Q: Which surface of the target does this binder cover?

A: The target is a (2Fe-2S) ferredoxin domain-containing protein from Bacteroidota. The binder, a nanobody, covers a mostly helical patch and an adjoining loop, where hydrophobic side chains lie beside amides and positive charges. All structures and outcomes here, including whether a change helps, hurts or maintains binding, are computational predictions, not measurements.

Q: Here are the sequences, each numbered straight through without antibody numbering conventions.

Target: MEKINVKICVGTMCYVMGGAELRDVIESLPQNILEHLNVSYSPCLGCGKGEQAPPFIEVNGKRIAGVSKNSLIQIVKEEVRNVI

Starting nanobody: QVQLVESGGGLVQAGGSLRLSCAVSGRTSSYSAMGWFRQAPGKEREFVATIRSSDGRTLYADSVKGRFTISRDTAKNMVFLQMNSLKIEDTALYYCAVDEFYVELTAYDPEGYDYWGQGTQVTVSS

The two are predicted to dock like this:
């Protein structure tokens, strides 16, 4: 089974706009989600580019802006559903 | 296709009891999160109770603690809600909801569940 690459922006702008919560959320997910993920953290996922609001994540290289606690969980759940 | 069928609703006097049942059928046979939500007329859907299938860990809304008990039969993909000491304010359409993943942070949130039943009406009279 291919693992899903999830990169979470932990740069200062992302962190203060809610990104700290995303780190806590991803690390608290149940094992039947976590076993399918390769989680990493980046100091910059395009912060300051364009008009998109932080916090940012990347899922298999695809950048997603304005990620909340709930949307992170939904994004990850859907990706895992597609591979199981 | 996943189907959830609630049953056990009805009319009951205040102080009475009802037991709701929900049978889950479909492609996937394992649901880690199973719960009950309710919606009164003119109100948003609210959390009632949830249970994690693997170990039976439960979470209850404060308004129902001590009166309602959620339980499950993992082998049959069923979830139950025993409702005791019913009050008029418990009147609502009760929904069964399940999800493949139990995420504690969203276990009380309707958005944490992908699969929903059509509901069973509970009406508590004075």
């Amino acid at each position: 089974m291919e693992k899903i690459n999830v990169k979470i922006c932990v740069g200062t702008m992302c962190y203060v706009m809610g990104g700290a919560e995303l780190r806590d959320v991803i690390e608290s997910l149940p094992q039947n989600i976590l076993e399918h993920l390769n989680v990493s953290y980046s100091p910059c996922l395009g912060c300051g580019k364009g008009e998109q609001a932080p916090p940012f994540i990347e899922v298999n290289g695809k950048r997603i802006a304005g990620v909340s606690k709930n949307s992170l969980i939904q994004i990850v759940k859907e990706e895992v559903r597609n591979v199981i | 296709q996943v189907q959830l069928v609630e049953s056990g609703g009805g009319l009951v006097q205040a102080g009475g009891s009802l037991r709701l049942s929900c049978a889950v059928s479909g492609r996937t046979s394992s649901y880690s999160a199973m719960g009950w939500f309710r919606q009164a007329p003119g109100k948003e859907r609210e959390f009632v109770a949830t249970i994690r299938s693997s170990d039976g860990r439960t979470l209850y809304a404060d308004s129902v603690k001590g009166r309602f008990t959620i339980s499950r039969d993992t082998a049959k993909n069923m979830v139950f809600l025993q409702m005791n000491s019913l009050k008029i304010e418990d009147t609502a359409l009760y929904y069964c909801a399940v999800d493949e993943f139990y995420v504690e942070l969203t276990a009380y949130d309707p958005e944490g569940y992908d699969y929903w039943g059509q509901g069973t009406q509970v009406t508590v009279s004075s």

How do they meet?

A: Through the nanobody's CDR3 loop. Its Phe101, Val103 and Leu105 supply hydrophobic packing, while Asp99, Glu100 and Asp114 form salt bridges with the target's Lys77 or Arg81. Below, mutated residues belong to the binder and their contact partners to the target. Mutations lie in CDR3 unless noted, and each step is compared with the current lead, initially this design.

Q: The first step is Phe101Gln+Gly112Ser. Phe101 rests against Asn32, Ile33, Lys77 and Val80, and the Gly112 backbone hydrogen-bonds to Lys77. What happens?

A: The variant ranks far worse, with no reliable pose. Losing the aromatic ring or glycine's flexibility could be responsible, but this pair cannot separate them.

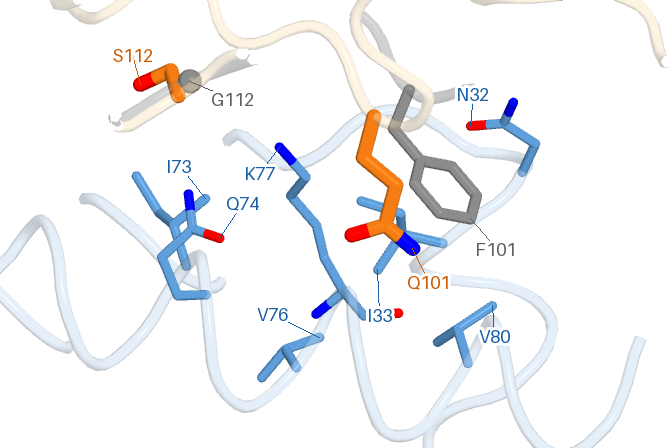
Phe101Gln+Gly112Ser overlaid on the earlier pose near target Ile33, Lys77 and Val80, with old side chains gray, new ones orange and target residues blue. Throughout, dashed lines are the polar contacts of just the one model drawn; only those that persist from model to model count as bonds in the text.

Q: What about Phe101Gln+Glu111Lys? Besides removing the ring, it replaces Glu111, whose backbone bonds to Gln74.

A: Again, a much weaker binder is expected, and its placement is uncertain. Suspicion falls on the shared Phe101Gln, though it has not appeared alone.

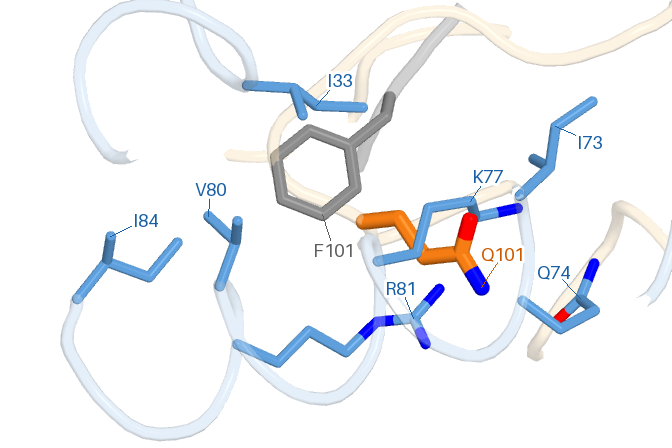
Phe101Gln overlaid on the earlier pose near target Ile33, Lys77 and Val80.

Q: And Gly112Ser by itself, at the residue whose backbone holds Lys77?

A: It ranks worse and yields no dependable pose. In this setting, the loop may have trouble accommodating a side chain there.

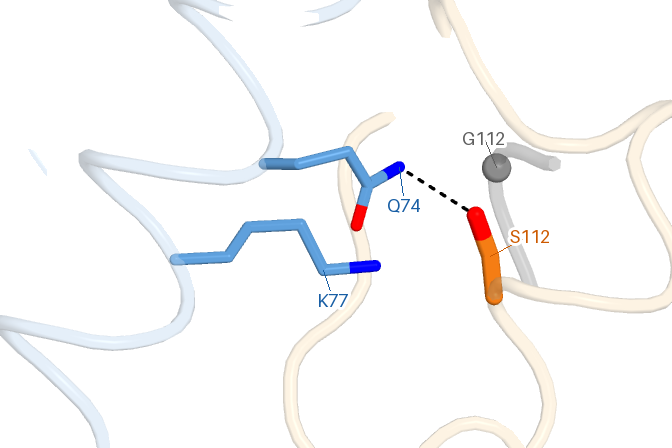
Gly112Ser beside target Gln74 and Lys77.

Q: Next is Glu111Lys+Gly112Ser, changing the neighbors whose backbones bond to Gln74 and Lys77.

A: The modelled interaction gets stronger, making this the current lead. Ser112 hydrogen-bonds to Gln74, and through its backbone to Lys77 and Arg81. Lys111 only grazes Gln74 and Arg81, while the binder's Asp109 gains a bond to Gln74. Since serine alone hurt, its value appears to depend on its neighbor, perhaps because lysine lets the loop settle differently.

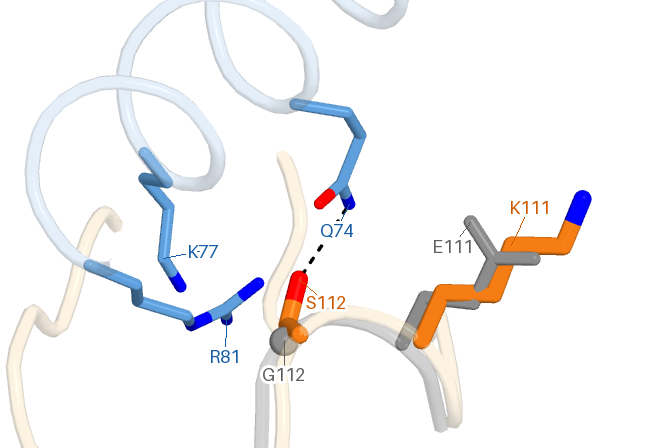
Glu111Lys+Gly112Ser near target Gln74, Lys77 and Arg81, with the old binder overlaid on the new pose.

Q: In that lead, Asp99 forms a salt bridge with Lys77, and Tyr108 hydrogen-bonds to Asn70. How does Asp99Lys+Tyr108Phe fare?

A: Far worse in the ranking, with no trustworthy pose. Lysine would put a positive charge opposite Lys77, and phenylalanine lacks tyrosine's bonding hydroxyl. Either could matter.

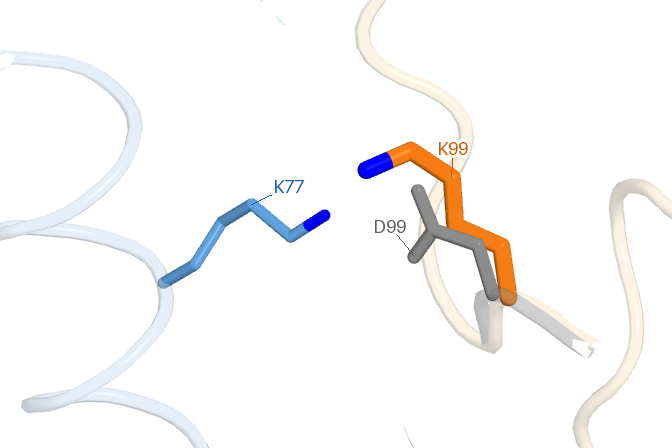
Asp99Lys overlaid on the earlier pose beside target Lys77.

Q: Thr106 sits against Asn70 and Ile73. What does Thr106Val do?

A: It is expected to give a stronger binder and is carried forward. Val106 keeps those contacts and reaches Gln74. The binder's Phe101 and Asp114 gain packing against Arg81, although Leu105 loses touch with Lys69. Valine has threonine's shape with a methyl in place of the hydroxyl, which probably suits hydrophobic Ile73 better.

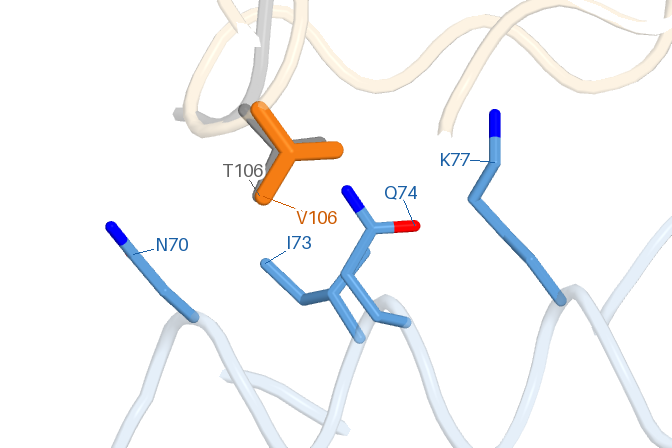
Thr106Val among target Asn70, Ile73, Gln74 and Lys77.

Q: Asp114 lies against Arg81 and forms a salt bridge with it. What follows from Asp114Ser?

A: The modelled interaction weakens. Ser114 still touches Arg81 and hydrogen-bonds to it, and the binder's Asp99 and Glu100 take up salt bridges with that arginine. However, Tyr31 and Glu100 lose contact with the target's Asn32, and Phe101 loses its backbone bond to Lys77. A neutral hydroxyl seems an incomplete substitute for the charge.

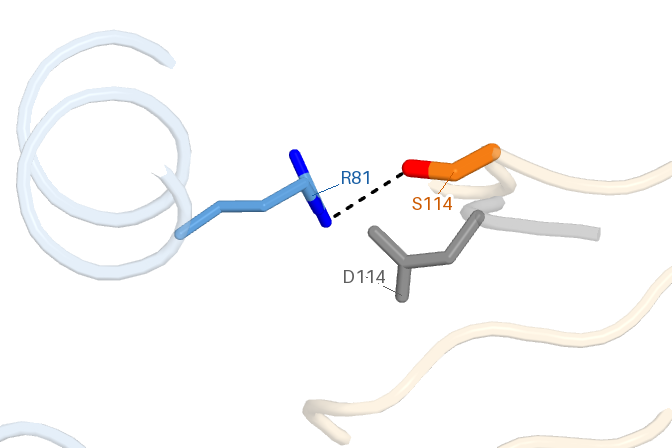
Asp114Ser beside target Arg81.

Q: Now Ser112Ala. The serine bonds to Gln74, and its backbone to Lys77 and Arg81.

A: This ranks worse. Ala112 retains the backbone bonds but loses the one to Gln74. Because only a hydroxyl has been removed, that bond probably contributes to the lead's advantage.

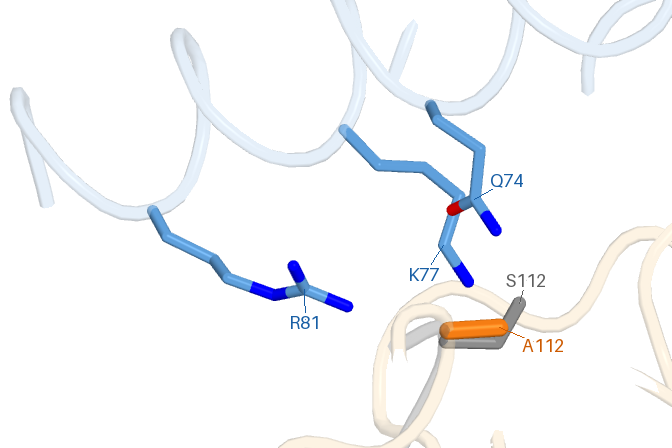
Ser112Ala near target Gln74, Lys77 and Arg81.

Q: Then comes Met34Thr+Phe101Gln. Met34, in CDR1, has no consistent target contact. Phe101 now touches Asn32, Ile33, Lys77, Val80, Arg81 and Ile84, with a backbone bond to Lys77.

A: The pair ranks better and becomes the current lead. Thr34 makes no lasting contact either. Gln101 covers less surface, packing against Ile33, Lys77 and Val80, but keeps the backbone bond and adds a side-chain hydrogen bond to the backbone of Lys77. Elsewhere, the binder loses Glu100's bond to Asn32 and Asp114's packing against Arg81.

Q: Why would glutamine fare differently here?

A: The loop now carries Val106, Lys111 and Ser112 together, which may position the amide for its new bond. Thr34 could also act indirectly, so neither mutation can take sole credit.

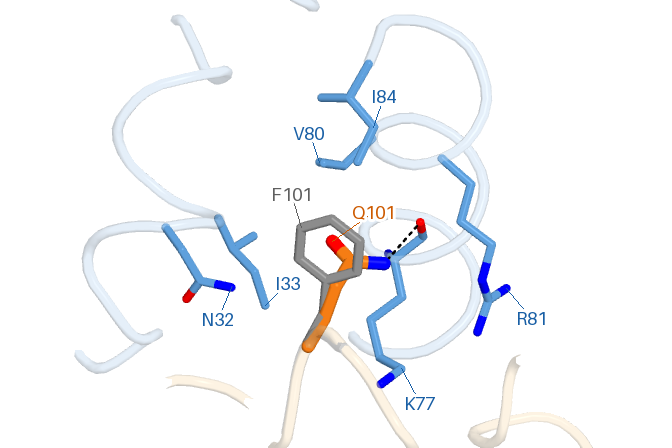
Phe101Gln among target Asn32, Ile33, Lys77, Val80, Arg81 and Ile84.

Q: What of Asp99Ser+Tyr108Trp, at the salt bridge to Lys77 and the hydrogen bond to Asn70?

A: A far weaker binder is predicted, without a convincing pose. Serine removes the charge, while tryptophan adds bulk and lacks the hydroxyl. Their effects remain entangled.

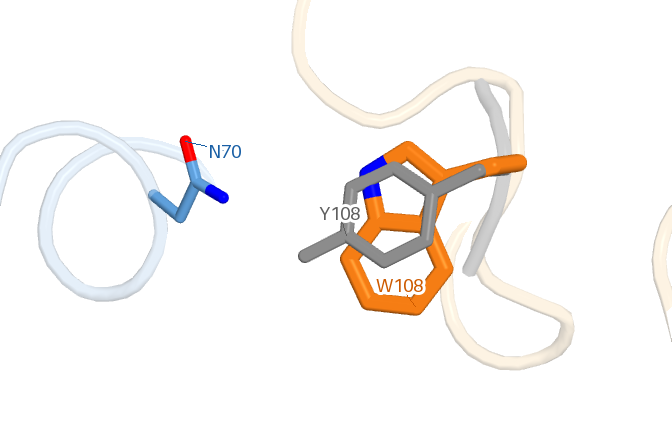
Tyr108Trp overlaid on the earlier pose beside target Asn70.

Q: Gln101Phe+Lys111Ser restores the ring. Gln101 touches Ile33, Lys77 and Val80 and bonds to Lys77, while the Lys111 backbone now bonds to Arg81. How does it compare?

A: It ranks below the lead. Phe101 recovers its broader packing but cannot make glutamine's side-chain bond, and Ser111 bonds to Gln74 instead of Arg81. The binder also gains contacts from Tyr31 to the target's Gln31 and from Glu100 to Asn32. Wider contact apparently fails to offset what is lost, though either mutation could be the cause.

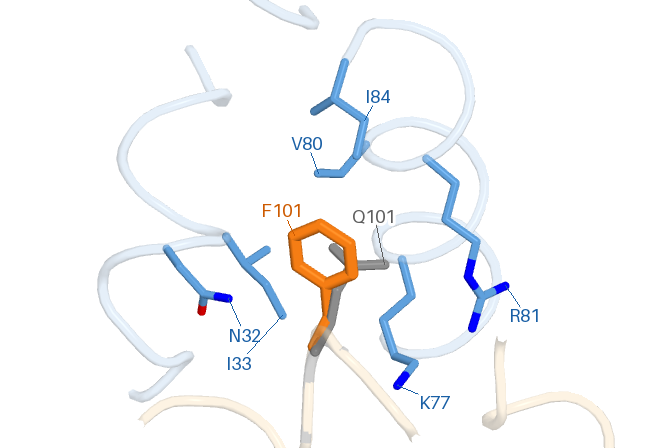
Gln101Phe near target Ile33, Lys77, Val80 and Arg81.

Q: How about Asp114Pro, replacing the salt-bridge partner of Arg81?

A: The modelled interaction gets much weaker, and no clear pose emerges. Proline loses the charge, cannot hydrogen-bond through its side chain as serine did, and constrains the backbone. That may explain why it costs more.

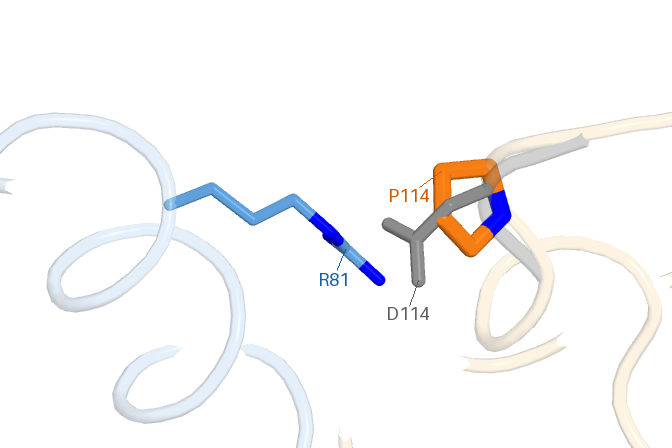
Asp114Pro overlaid on the earlier pose beside target Arg81.

Q: Asp99Met+Asp109Phe changes the acids that hold Lys77 and Gln74, respectively. What is the result?

A: It ranks far worse, and its position on the target is unresolved. Both replacements offer hydrophobic groups to polar partners, a plausible mismatch at either site.

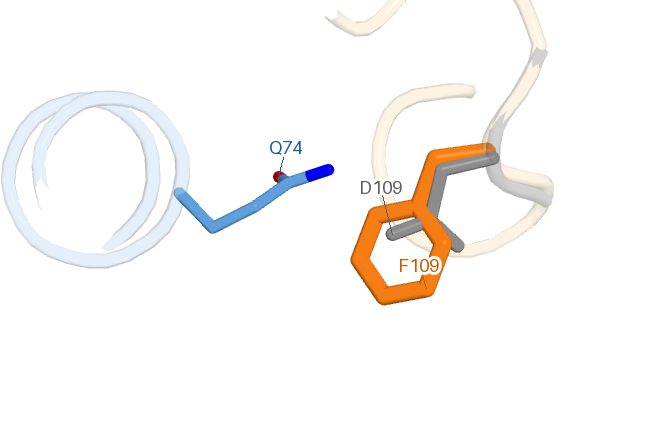
Asp109Phe overlaid on the earlier pose beside target Gln74.

Q: And Asp99Lys+Val103Ala? Asp99 pairs with Lys77, and Val103 nestles against Leu29, Pro30 and Ile73.

A: This is expected to be a much weaker binder, with no settled pose. Charge repulsion and a poorly filled hydrophobic patch are both possible causes. Every step that removes Asp99 has fared badly, but always with another mutation alongside.

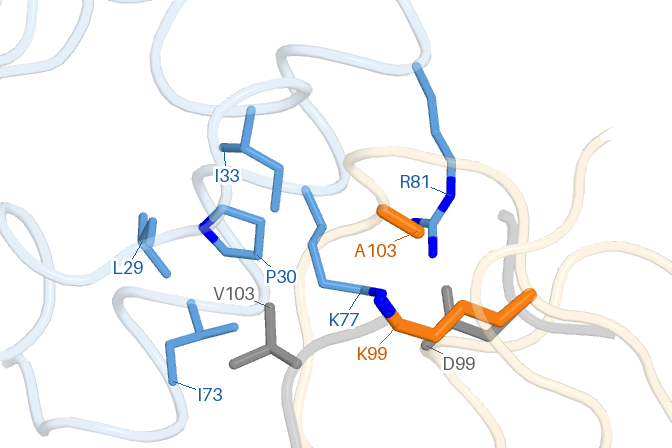
Asp99Lys+Val103Ala overlaid on the earlier pose near target Leu29, Pro30, Ile73 and Lys77.

Q: Val106 contacts Asn70, Ile73 and Gln74. What does one more carbon do in Val106Ile?

A: The design ranks far worse. Ile106 touches the same residues, while the binder's Ser112 trades its bond to Gln74 for one to Lys77. The larger side chain may nudge the loop out of place, but these contacts hardly explain so large a drop.

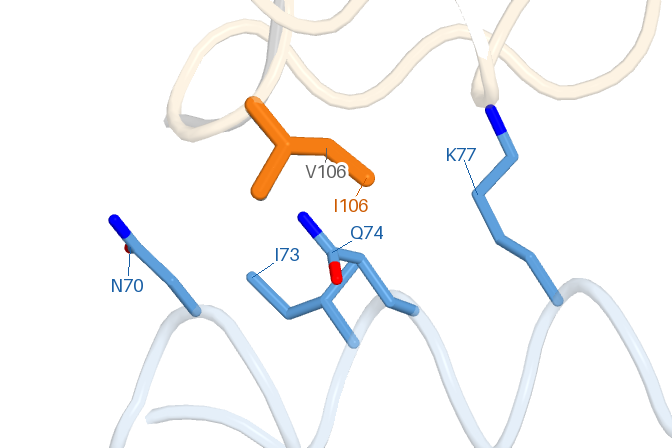
Val106Ile among target Asn70, Ile73, Gln74 and Lys77.

Q: Consider Tyr31Leu+Ser112Arg. Tyr31, in CDR1, leans on the target's Asn32, and Ser112 bonds to Gln74, Lys77 and Arg81.

A: The modelled interaction becomes far weaker, with no credible pose. Arginine would bring bulk and positive charge close to Lys77 and Arg81, and losing the tyrosine ring may contribute too.

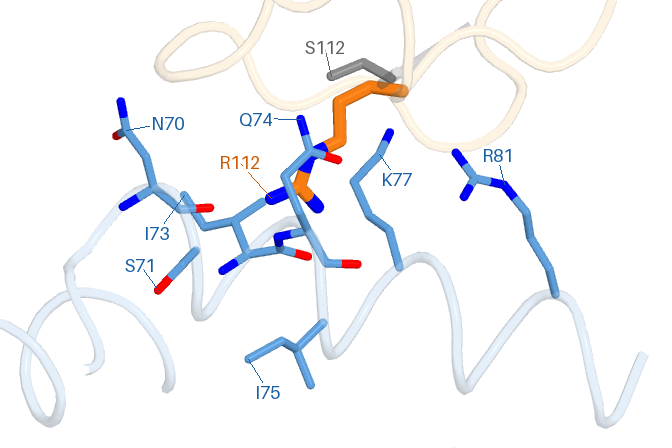
Ser112Arg overlaid on the earlier pose near target Gln74, Lys77 and Arg81.

Q: Which design comes out best overall?

A: The one carrying Met34Thr+Phe101Gln+Thr106Val+Glu111Lys+Gly112Ser. It ranks far better than the start, and its interface is predicted with confidence.

Final nanobody: QVQLVESGGGLVQAGGSLRLSCAVSGRTSSYSATGWFRQAPGKEREFVATIRSSDGRTLYADSVKGRFTISRDTAKNMVFLQMNSLKIEDTALYYCAVDEQYVELVAYDPKSYDYWGQGTQVTVSS

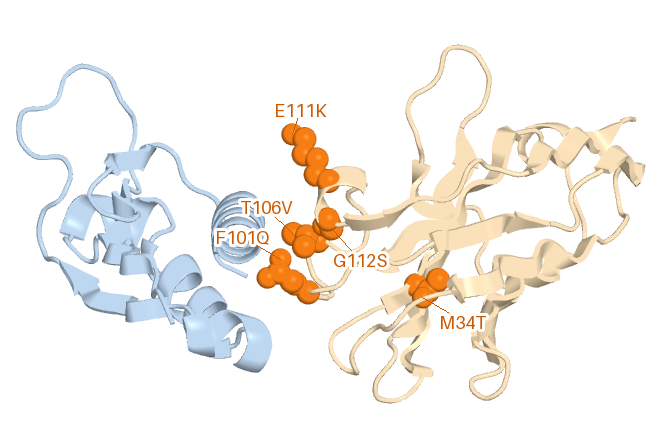
The final complex, with the target pale blue, the binder pale orange and side chains that differ from the start as orange spheres.

Q: So what does this target want from a binder?

A: The predictions favor a CDR3 that meets the target's positive charges with acids: Asp114 opposite Arg81 and, on less direct evidence, Asp99 opposite Lys77. Around the target's Ile73 they favor compact hydrophobic packing, with valine preferred to threonine or isoleucine at binder position 106. Val103 and Leu105 complete that patch, though neither was changed alone.

They also favor well-placed hydrogen bonds. Ser112 reaches Gln74 when accompanied by Lys111, and Gln101 bonds to the Lys77 backbone, although glutamine did well only with Thr34 and the remodelled loop. The best design retains Tyr108 and Asp109 as partners for Asn70 and Gln74.

The changes to avoid, by these predictions, are removing the acids at 99 and 114, putting proline at 114, enlarging Val106 and dropping the hydroxyl at 112. Positive side chains at 99 or 112 also look unfavorable, although they appeared only in paired mutations.